Nanobody substitutions against a TfoX C-terminal domain-containing protein

The nanobody covers a largely helical surface in which acidic side chains lie beside aromatic and small nonpolar ones. This surface belongs to a TfoX C-terminal domain-containing protein from unclassified Armatimonadota, and the sequence shown may be one domain of that protein.

Target: MPHRTPLTDETPVAELWNLSDLTAGWLNELGIHTHGQLAEADLYELWAELKVRHRQVSKLMFYAVWGAVHNCHWQEVPPSEKDAFEAWRATVK

Starting nanobody: QVQLVESGGGLVQAGGSLRLSCAASGSISRFGTVGWYRQAPGKQRELVAAIRRRNIIVYADSVKGRFTLSRDNAKNTVYLQMNSLKPEDTAVYYCNVMRRTAYWGQGTQVTVSS

A model of the two together, with the target as the first chain:
């Protein structure tokens, strides 16, 4: 059962919804170790950097980080935010 | 919270020009992506032009060489200069900014007649 601890700015990213030791490690490579740091990031540009570094990264990783920031399961990402991500992907070649 | 207001749309003959403006209620420099999308009736919303981080500007192939995207950070405004307009450019044009949550304007209609 992930993410039972109350959320603070200092909560390690590995303890957030949707994230694992593996994906938290990817965030750590970019200097993001805590919820506070993740919440300040540009999630679209973060996803782009993760995709460059790890070819297996898909749209599900965007949903995962979005949910981690907003303290919810990745399946609960609003349809409007999923649509915005797809619209944004057109800016990436 | 950011509010976006588009202006500058209208009816124009093919070959003409329009300049769209998008005024933001707050600083647009905080957003990694600012740009314009459009949606024609019965079609999916498509990218027109966007400014990404490090001022990388991306244009849809269909508008390259005809449209120019710019921004004025002091006025928190994004502009789209549209030249050599074609009937296929007819659509509602939406201003957009993105960082964690995407914010969209209400859209401005551009109609290009033959």
């Amino acid at each position: 059962m992930p993410h039972r601890t109350p959320l603070t700015d200092e909560t390690p990213v590995a303890e957030l919804w949707n994230l694992s030791d593996l994906t938290a490690g990817w965030l750590n490579e970019l200097g993001i170790h805590t919820h506070g740091q993740l919440a300040e990031a540009d999630l679209y540009e973060l996803w782009a950097e993760l995709k460059v570094r790890h070819r297996q990264v898909s749209k599900l990783m965007f949903y995962a980080v979005w949910g981690a920031v907003h303290n919810c399961h990745w399946q609960e990402v609003p349809p409007s935010e999923k649509d915005a991500f797809e619209a944004w992907r057109a800016t990436v070649k | 919270q950011v509010q976006l207001v588009e202006s500058g749309g209208g009816l124009v003959q093919a070959g003409g020009s329009l300049r769209l403006s998008c005024a933001a209620s707050g600083s647009i420099s905080r957003f990694g992506t600012v740009g314009w999308y459009r949606q024609a009736p019965g079609k999916q919303r498509e990218l027109v032009a966007a400014i990404r981080r490090r001022n990388i500007i991306v244009y849809a192939d269909s508008v390259k060489g005809r449209f120019t995207l710019s921004r004025d950070n002091a006025k928190n405004t994004v502009y789209l200069q549209m030249n050599s307009l074609k009937p296929e450019d007819t659509a509602v044009y939406y201003c957009n900014v993105m960082r964690r949550t995407a914010y969209w304007g209400q859209g401005t209609q551009v109609t290009v007649s033959s």

All structures and outcomes are computed, and none has been confirmed by experiment. Residues are numbered sequentially along each chain, with no antibody numbering scheme. Each step alters the reference, meaning the best design so far, and is compared with it.

Step 1. T33G removes the side chain of Thr33 in CDR1, which hydrogen-bonds to the target's Trp88 and packs against it. The variant ranks far worse and is dropped. No reliable binding arrangement emerges. Glycine offers neither a hydroxyl nor a methyl group, so the likely cost is lost contact, perhaps compounded by a looser loop.

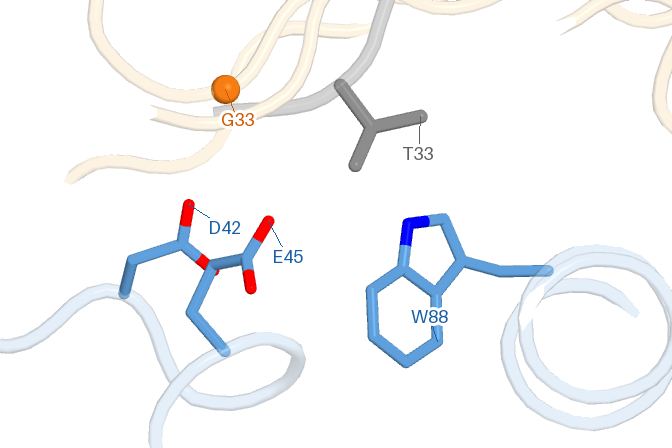
T33G is shown with target Asp42, Glu45 and Trp88, with the old side chain in gray, the new residue in orange and the target's residues in blue. In every panel, a dashed line is a polar contact in that particular model; the text goes by what most predictions agree on, which may be fewer bonds.

Step 2. R52Y replaces a CDR2 arginine that forms a salt bridge with target Glu45, packs against Thr91 and hydrogen-bonds to that residue's backbone. The substitution is predicted to be severely damaging and is discarded. The complex cannot be modelled with confidence. Tyrosine is neutral and less flexible, which suggests that the charge and reach of arginine matter here.

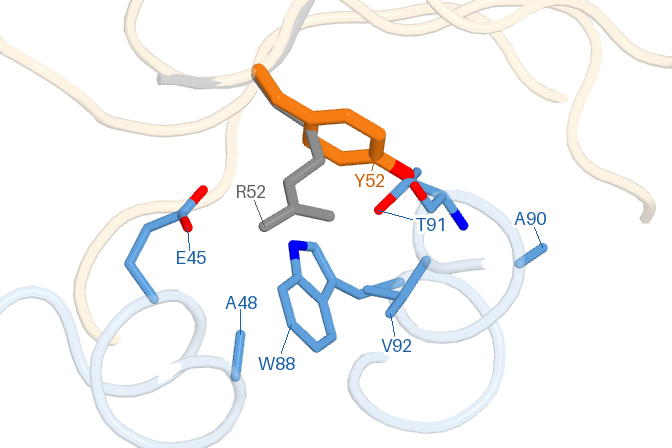
R52Y is overlaid on the reference pose near target Glu45, Trp88 and Thr91.

Step 3. M98K changes Met98 in CDR3, which rests against the target's Tyr44 and Trp88. The result is computed to be strongly unfavorable, and methionine stays. The nanobody's position becomes uncertain. Lysine is similar in length, but its charged tip is probably costly to bury among aromatic rings, even on an acidic surface.

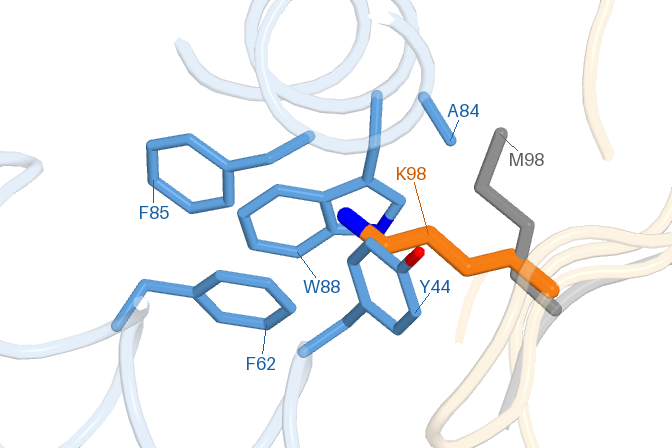
M98K is superimposed on the reference pose beside target Tyr44, Phe62 and Trp88.

Step 4. A102P alters a CDR3 alanine that only grazes target Tyr44, Glu81 and Ala84. This design ranks far below the reference and is set aside. It has no dependable docking arrangement. Such light contacts hardly explain the loss, so proline may instead force the loop backbone into an unsuitable shape.

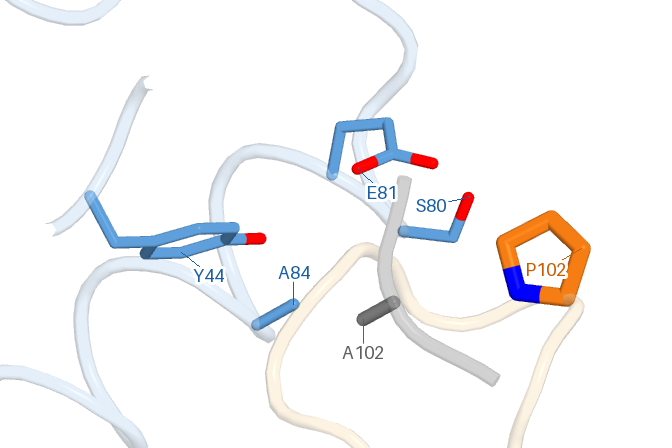
A102P is laid onto the reference pose with target Tyr44, Glu81 and Ala84.

Step 5. A50H enlarges Ala50 in CDR2, which makes marginal contact with the target's Thr91. The change is predicted to be highly damaging and is not retained. No trustworthy complex results. An imidazole ring may need more room than this position offers, holding the target helix away from the nanobody.

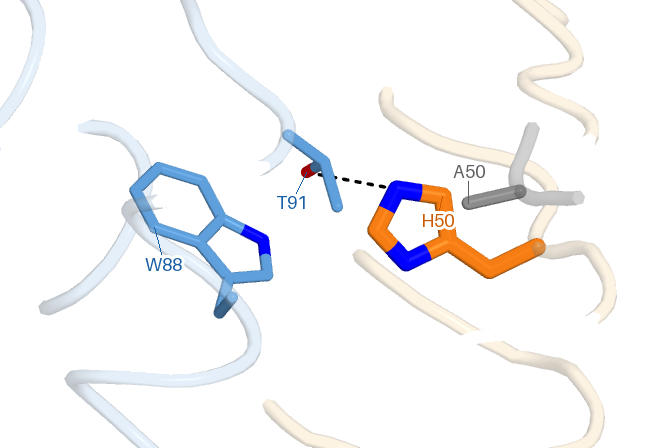
A50H is shown with target Trp88 and Thr91.

Step 6. T33G/M98Y changes two binder residues that touch target Trp88: Thr33, which also hydrogen-bonds to it, and Met98, which also packs on Tyr44. The pair ranks much worse, leaving the reference unchanged. The binding mode is again unresolved. T33G produces a large loss by itself, so this step says little about tyrosine at position 98.

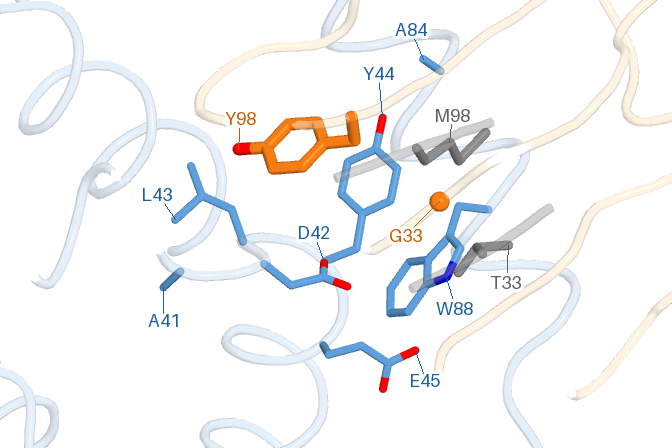
T33G/M98Y is shown with target residues including Asp42, Tyr44 and Trp88.

Step 7. G32I adds a branched side chain to Gly32 in CDR1, whose backbone hydrogen-bonds to target Asp42. It is computed to be very unfavorable and is rejected. The prediction settles on no convincing orientation. Isoleucine may crowd the aspartate or alter the local backbone shape.

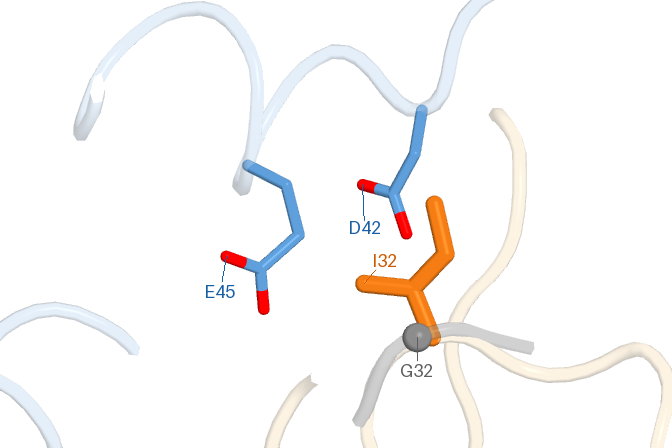
G32I is overlaid on the reference pose next to target Asp42 and Glu45.

Step 8. R100N shortens Arg100 in CDR3, which hydrogen-bonds to the backbone of target Ala39, packs on Leu43 and uses its own backbone to hydrogen-bond to Trp66. The variant ranks better and becomes the reference. Asn100 preserves all three interactions. Elsewhere, binder Met98 gains contact with target Ala84, Thr101 trades packing for a hydrogen bond with Glu81, and Gly32 loses its bond to Asp42. A compact amide apparently satisfies the backbone partner without a charge, and may let the loop seat more closely.

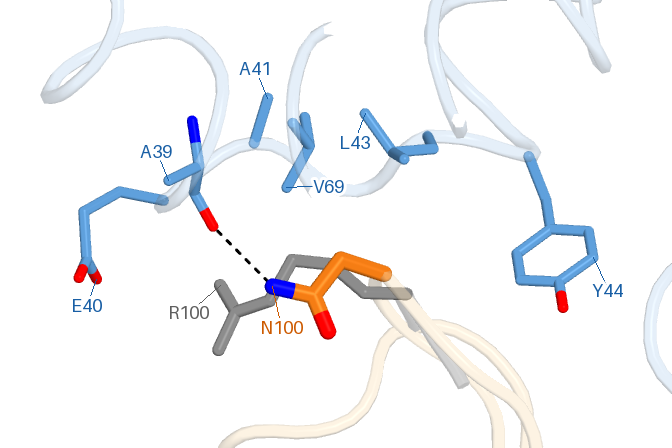
R100N is shown with target Ala39, Glu40, Leu43 and Val69.

Step 9. V34M/M98H alters Val34 in CDR1, which has no persistent target contact, and Met98, now against target Tyr44, Ala84 and Trp88. The combination is predicted to be severely damaging, and neither substitution is kept. Met34 stays clear of the target, while His98 keeps the two aromatic contacts but loses Ala84. Binder Thr101 moves its hydrogen bond from Glu81 to His70, and Trp104 loses contact with Ala87. Histidine may be too polar for this site, although Met34 could also disturb the nanobody from within.

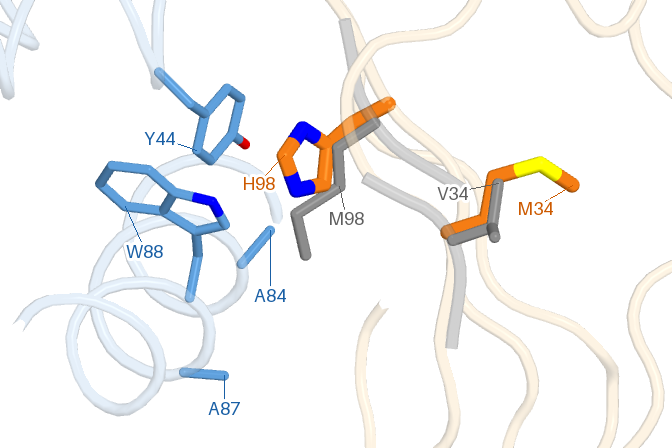
V34M/M98H is shown with target Tyr44, Ala84, Ala87 and Trp88.

Step 10. Y59H replaces a CDR2 tyrosine that makes no lasting contact with the target. The substitution is predicted to be tolerated, ranking about level with the reference, and is not carried forward. His59 likewise stays out of the interface, which probably explains the neutral result.

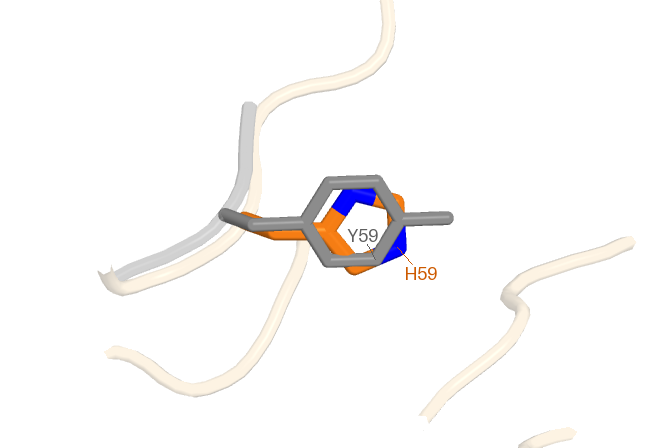
Y59H is shown with no target residue near enough to be drawn.

Step 11. R52W/T101M replaces Arg52, the binder's partner for target Glu45 and Thr91, and Thr101 in CDR3, which hydrogen-bonds to Glu81. The design ranks far worse and is abandoned. Its placement on the target is unreliable. Both substitutions remove a polar partner for a glutamate, so their effects cannot be separated, though the result agrees with step 2, where an aromatic also replaces Arg52.

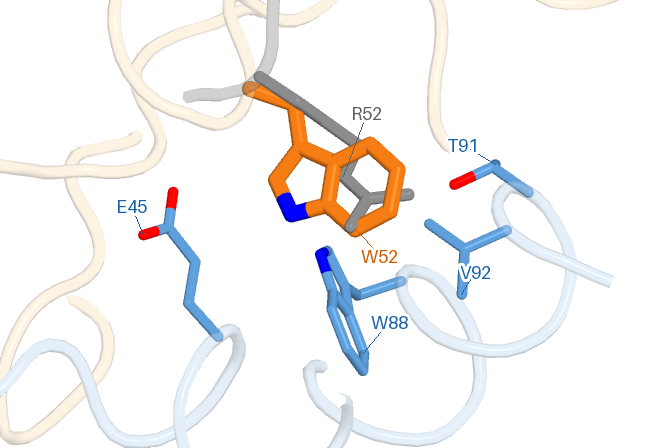
R52W is shown with target Glu45, Trp88, Thr91 and Val92.

Step 12. R53S trims Arg53 in CDR2, which packs against target Glu45 without forming a salt bridge. The change is computed to be favorable and joins R100N in the reference. Ser53 still packs on Glu45, so the contacts do not explain the gain. One possibility is that a long, mobile side chain contributes little when neighboring Arg52 already pairs with the glutamate.

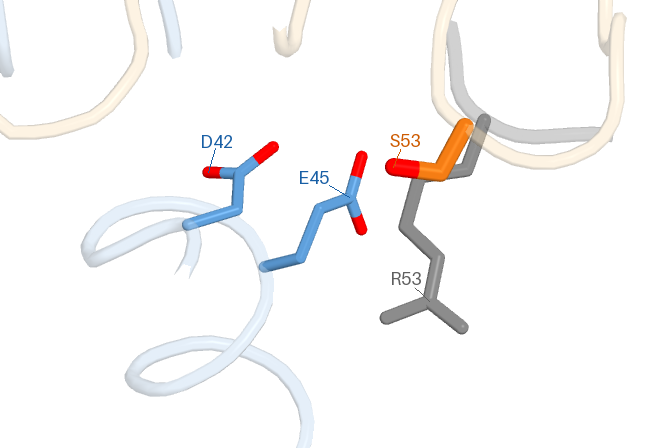
R53S is shown beside target Asp42 and Glu45.

Step 13. G32I is tested in the updated reference, where Gly32 only brushes target Asp42. It ranks much worse, and glycine remains. As in step 7, no credible complex is obtained. Since the backbone hydrogen bond is already absent, the shape of isoleucine is a likelier cause than loss of that bond.

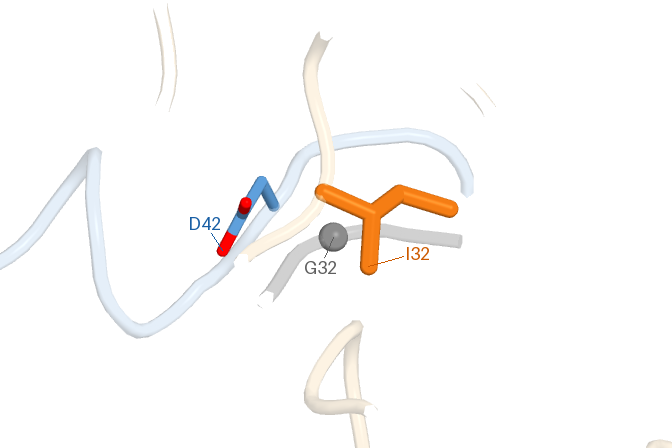
G32I is shown next to target Asp42.

Step 14. R99D/T101S changes two CDR3 residues. Arg99 hydrogen-bonds to the backbone of target Glu40, packs on Asp42 and shares a main-chain hydrogen bond with Leu43, while Thr101 now only skims Trp66, His70 and Glu81. The pair is computed to be strongly unfavorable and is dropped. The interface is left undefined. Repulsion between Asp99 and the target's Glu40 and Asp42 is a plausible cause, but a contribution from Ser101 cannot be excluded.

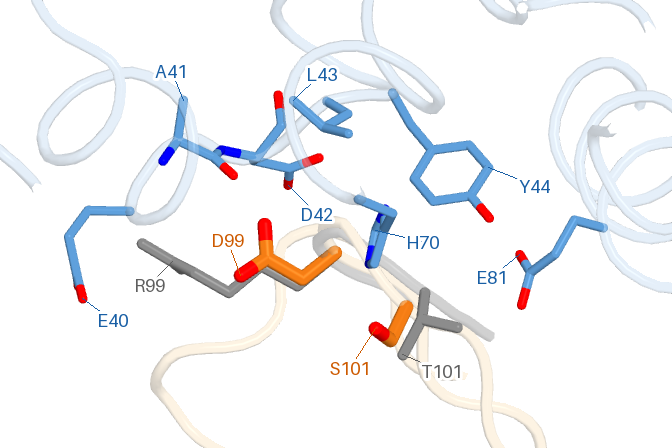
R99D/T101S is superimposed on the reference pose with target Glu40, Asp42, His70 and Glu81.

Step 15. A50S/M98W alters Ala50, which now packs on target Thr91, and Met98, which lies against Tyr44, Ala84 and Trp88. The variant ranks far below the reference and is not adopted. No well-supported orientation is found. Tryptophan's fused rings may be too large, or serine may weaken a close packing contact, and neither is tested alone.

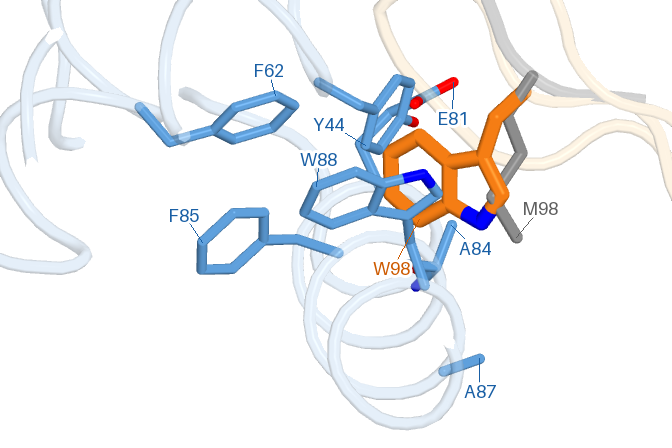
M98W is laid onto the reference pose among target Tyr44, Phe62, Ala84 and Trp88.

Step 16. G32P/M98F replaces Gly32, in faint contact with target Asp42, and Met98, packed on Tyr44, Ala84 and Trp88. The pair is predicted to be advantageous, and both substitutions enter the reference. The nanobody shifts on the target, with Pro32 packing on Asp42 and Phe98 on Leu43, Tyr44 and Phe62. Binder Thr33 gives up its interactions with Trp88 and packs on Tyr44. Framework Tyr37 moves its hydrogen bond from the backbone of Ala87 to that of Ala84, against which it also packs. A nonpolar ring plausibly suits the hydrophobic cluster, and proline may steady CDR1, but neither can be credited separately.

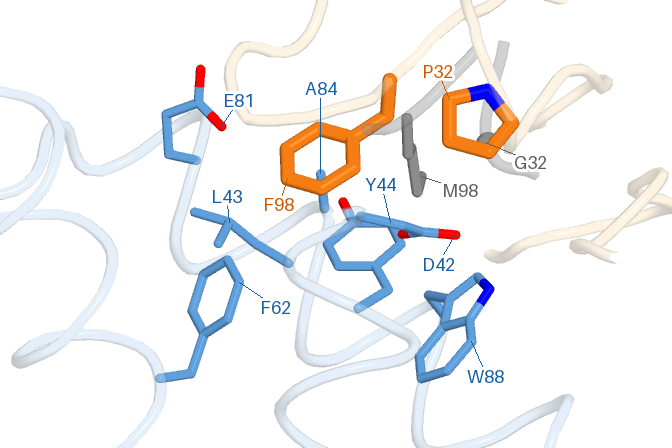
G32P/M98F is shown with target Asp42, Leu43, Tyr44 and Phe62.

Step 17. P32H/A102P replaces Pro32, which packs on target Asp42, and Ala102, whose backbone now hydrogen-bonds to Glu81. The design ranks far worse, so the reference stands. Its binding geometry cannot be assigned with confidence. Proline lacks a backbone NH and already causes a large loss at position 102 in step 4. It could therefore account for the result, leaving the effect of His32 unknown.

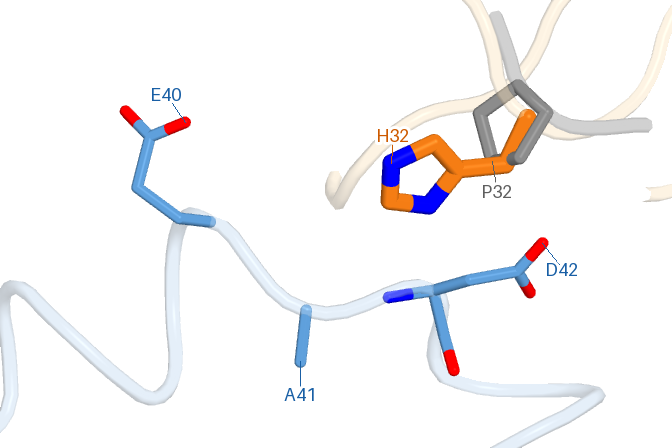
P32H is shown near target Glu40, Ala41 and Asp42.

The best design overall is that of step 16, carrying G32P/R53S/M98F/R100N. It ranks far better than the starting nanobody, and its interface is predicted with confidence.

Final nanobody: QVQLVESGGGLVQAGGSLRLSCAASGSISRFPTVGWYRQAPGKQRELVAAIRSRNIIVYADSVKGRFTLSRDNAKNTVYLQMNSLKPEDTAVYYCNVFRNTAYWGQGTQVTVSS

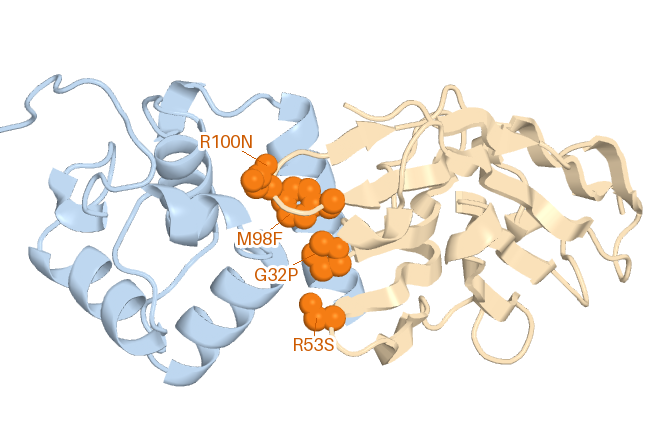
The final complex is shown with the target in pale blue, the binder in pale orange and the side chains that differ from the start as orange spheres.

The predictions favor a CDR3 that combines nonpolar packing with hydrogen bonds to the target backbone. Position 98 suits an uncharged, hydrophobic side chain, with phenylalanine reaching target Leu43, Tyr44 and Phe62 in the design that also carries Pro32. Arg99 bonds to the backbone of Glu40 and Leu43. A short, neutral asparagine at 100 bonds to that of Ala39 and packs on Leu43, Val69 and His70. Binder Thr101 and the backbone of Ala102 add hydrogen bonds to His70 and Glu81, respectively.

Around the target's Asp42 and Glu45, the predictions favor selective use of positive charge. Arginine is preferred at 52, where it forms a salt bridge, whereas serine is preferred at 53 and hydrogen-bonds to Asp42 in the final model. CDR1 does well with glycine or proline at 32 and threonine at 33. Binder Tyr37, Leu47, Val58 and Trp104 cover the target helix from Ala84 to Val92, and Asp61 pairs with target Lys93, although none of these is varied.

The predictions weigh against isoleucine at 32, glycine at 33, histidine at 50, tyrosine at 52, lysine at 98 and proline at 102, each strongly unfavorable alone. Tryptophan at 52, histidine or tryptophan at 98 and aspartate at 99 also appear risky, but that evidence comes only from paired substitutions.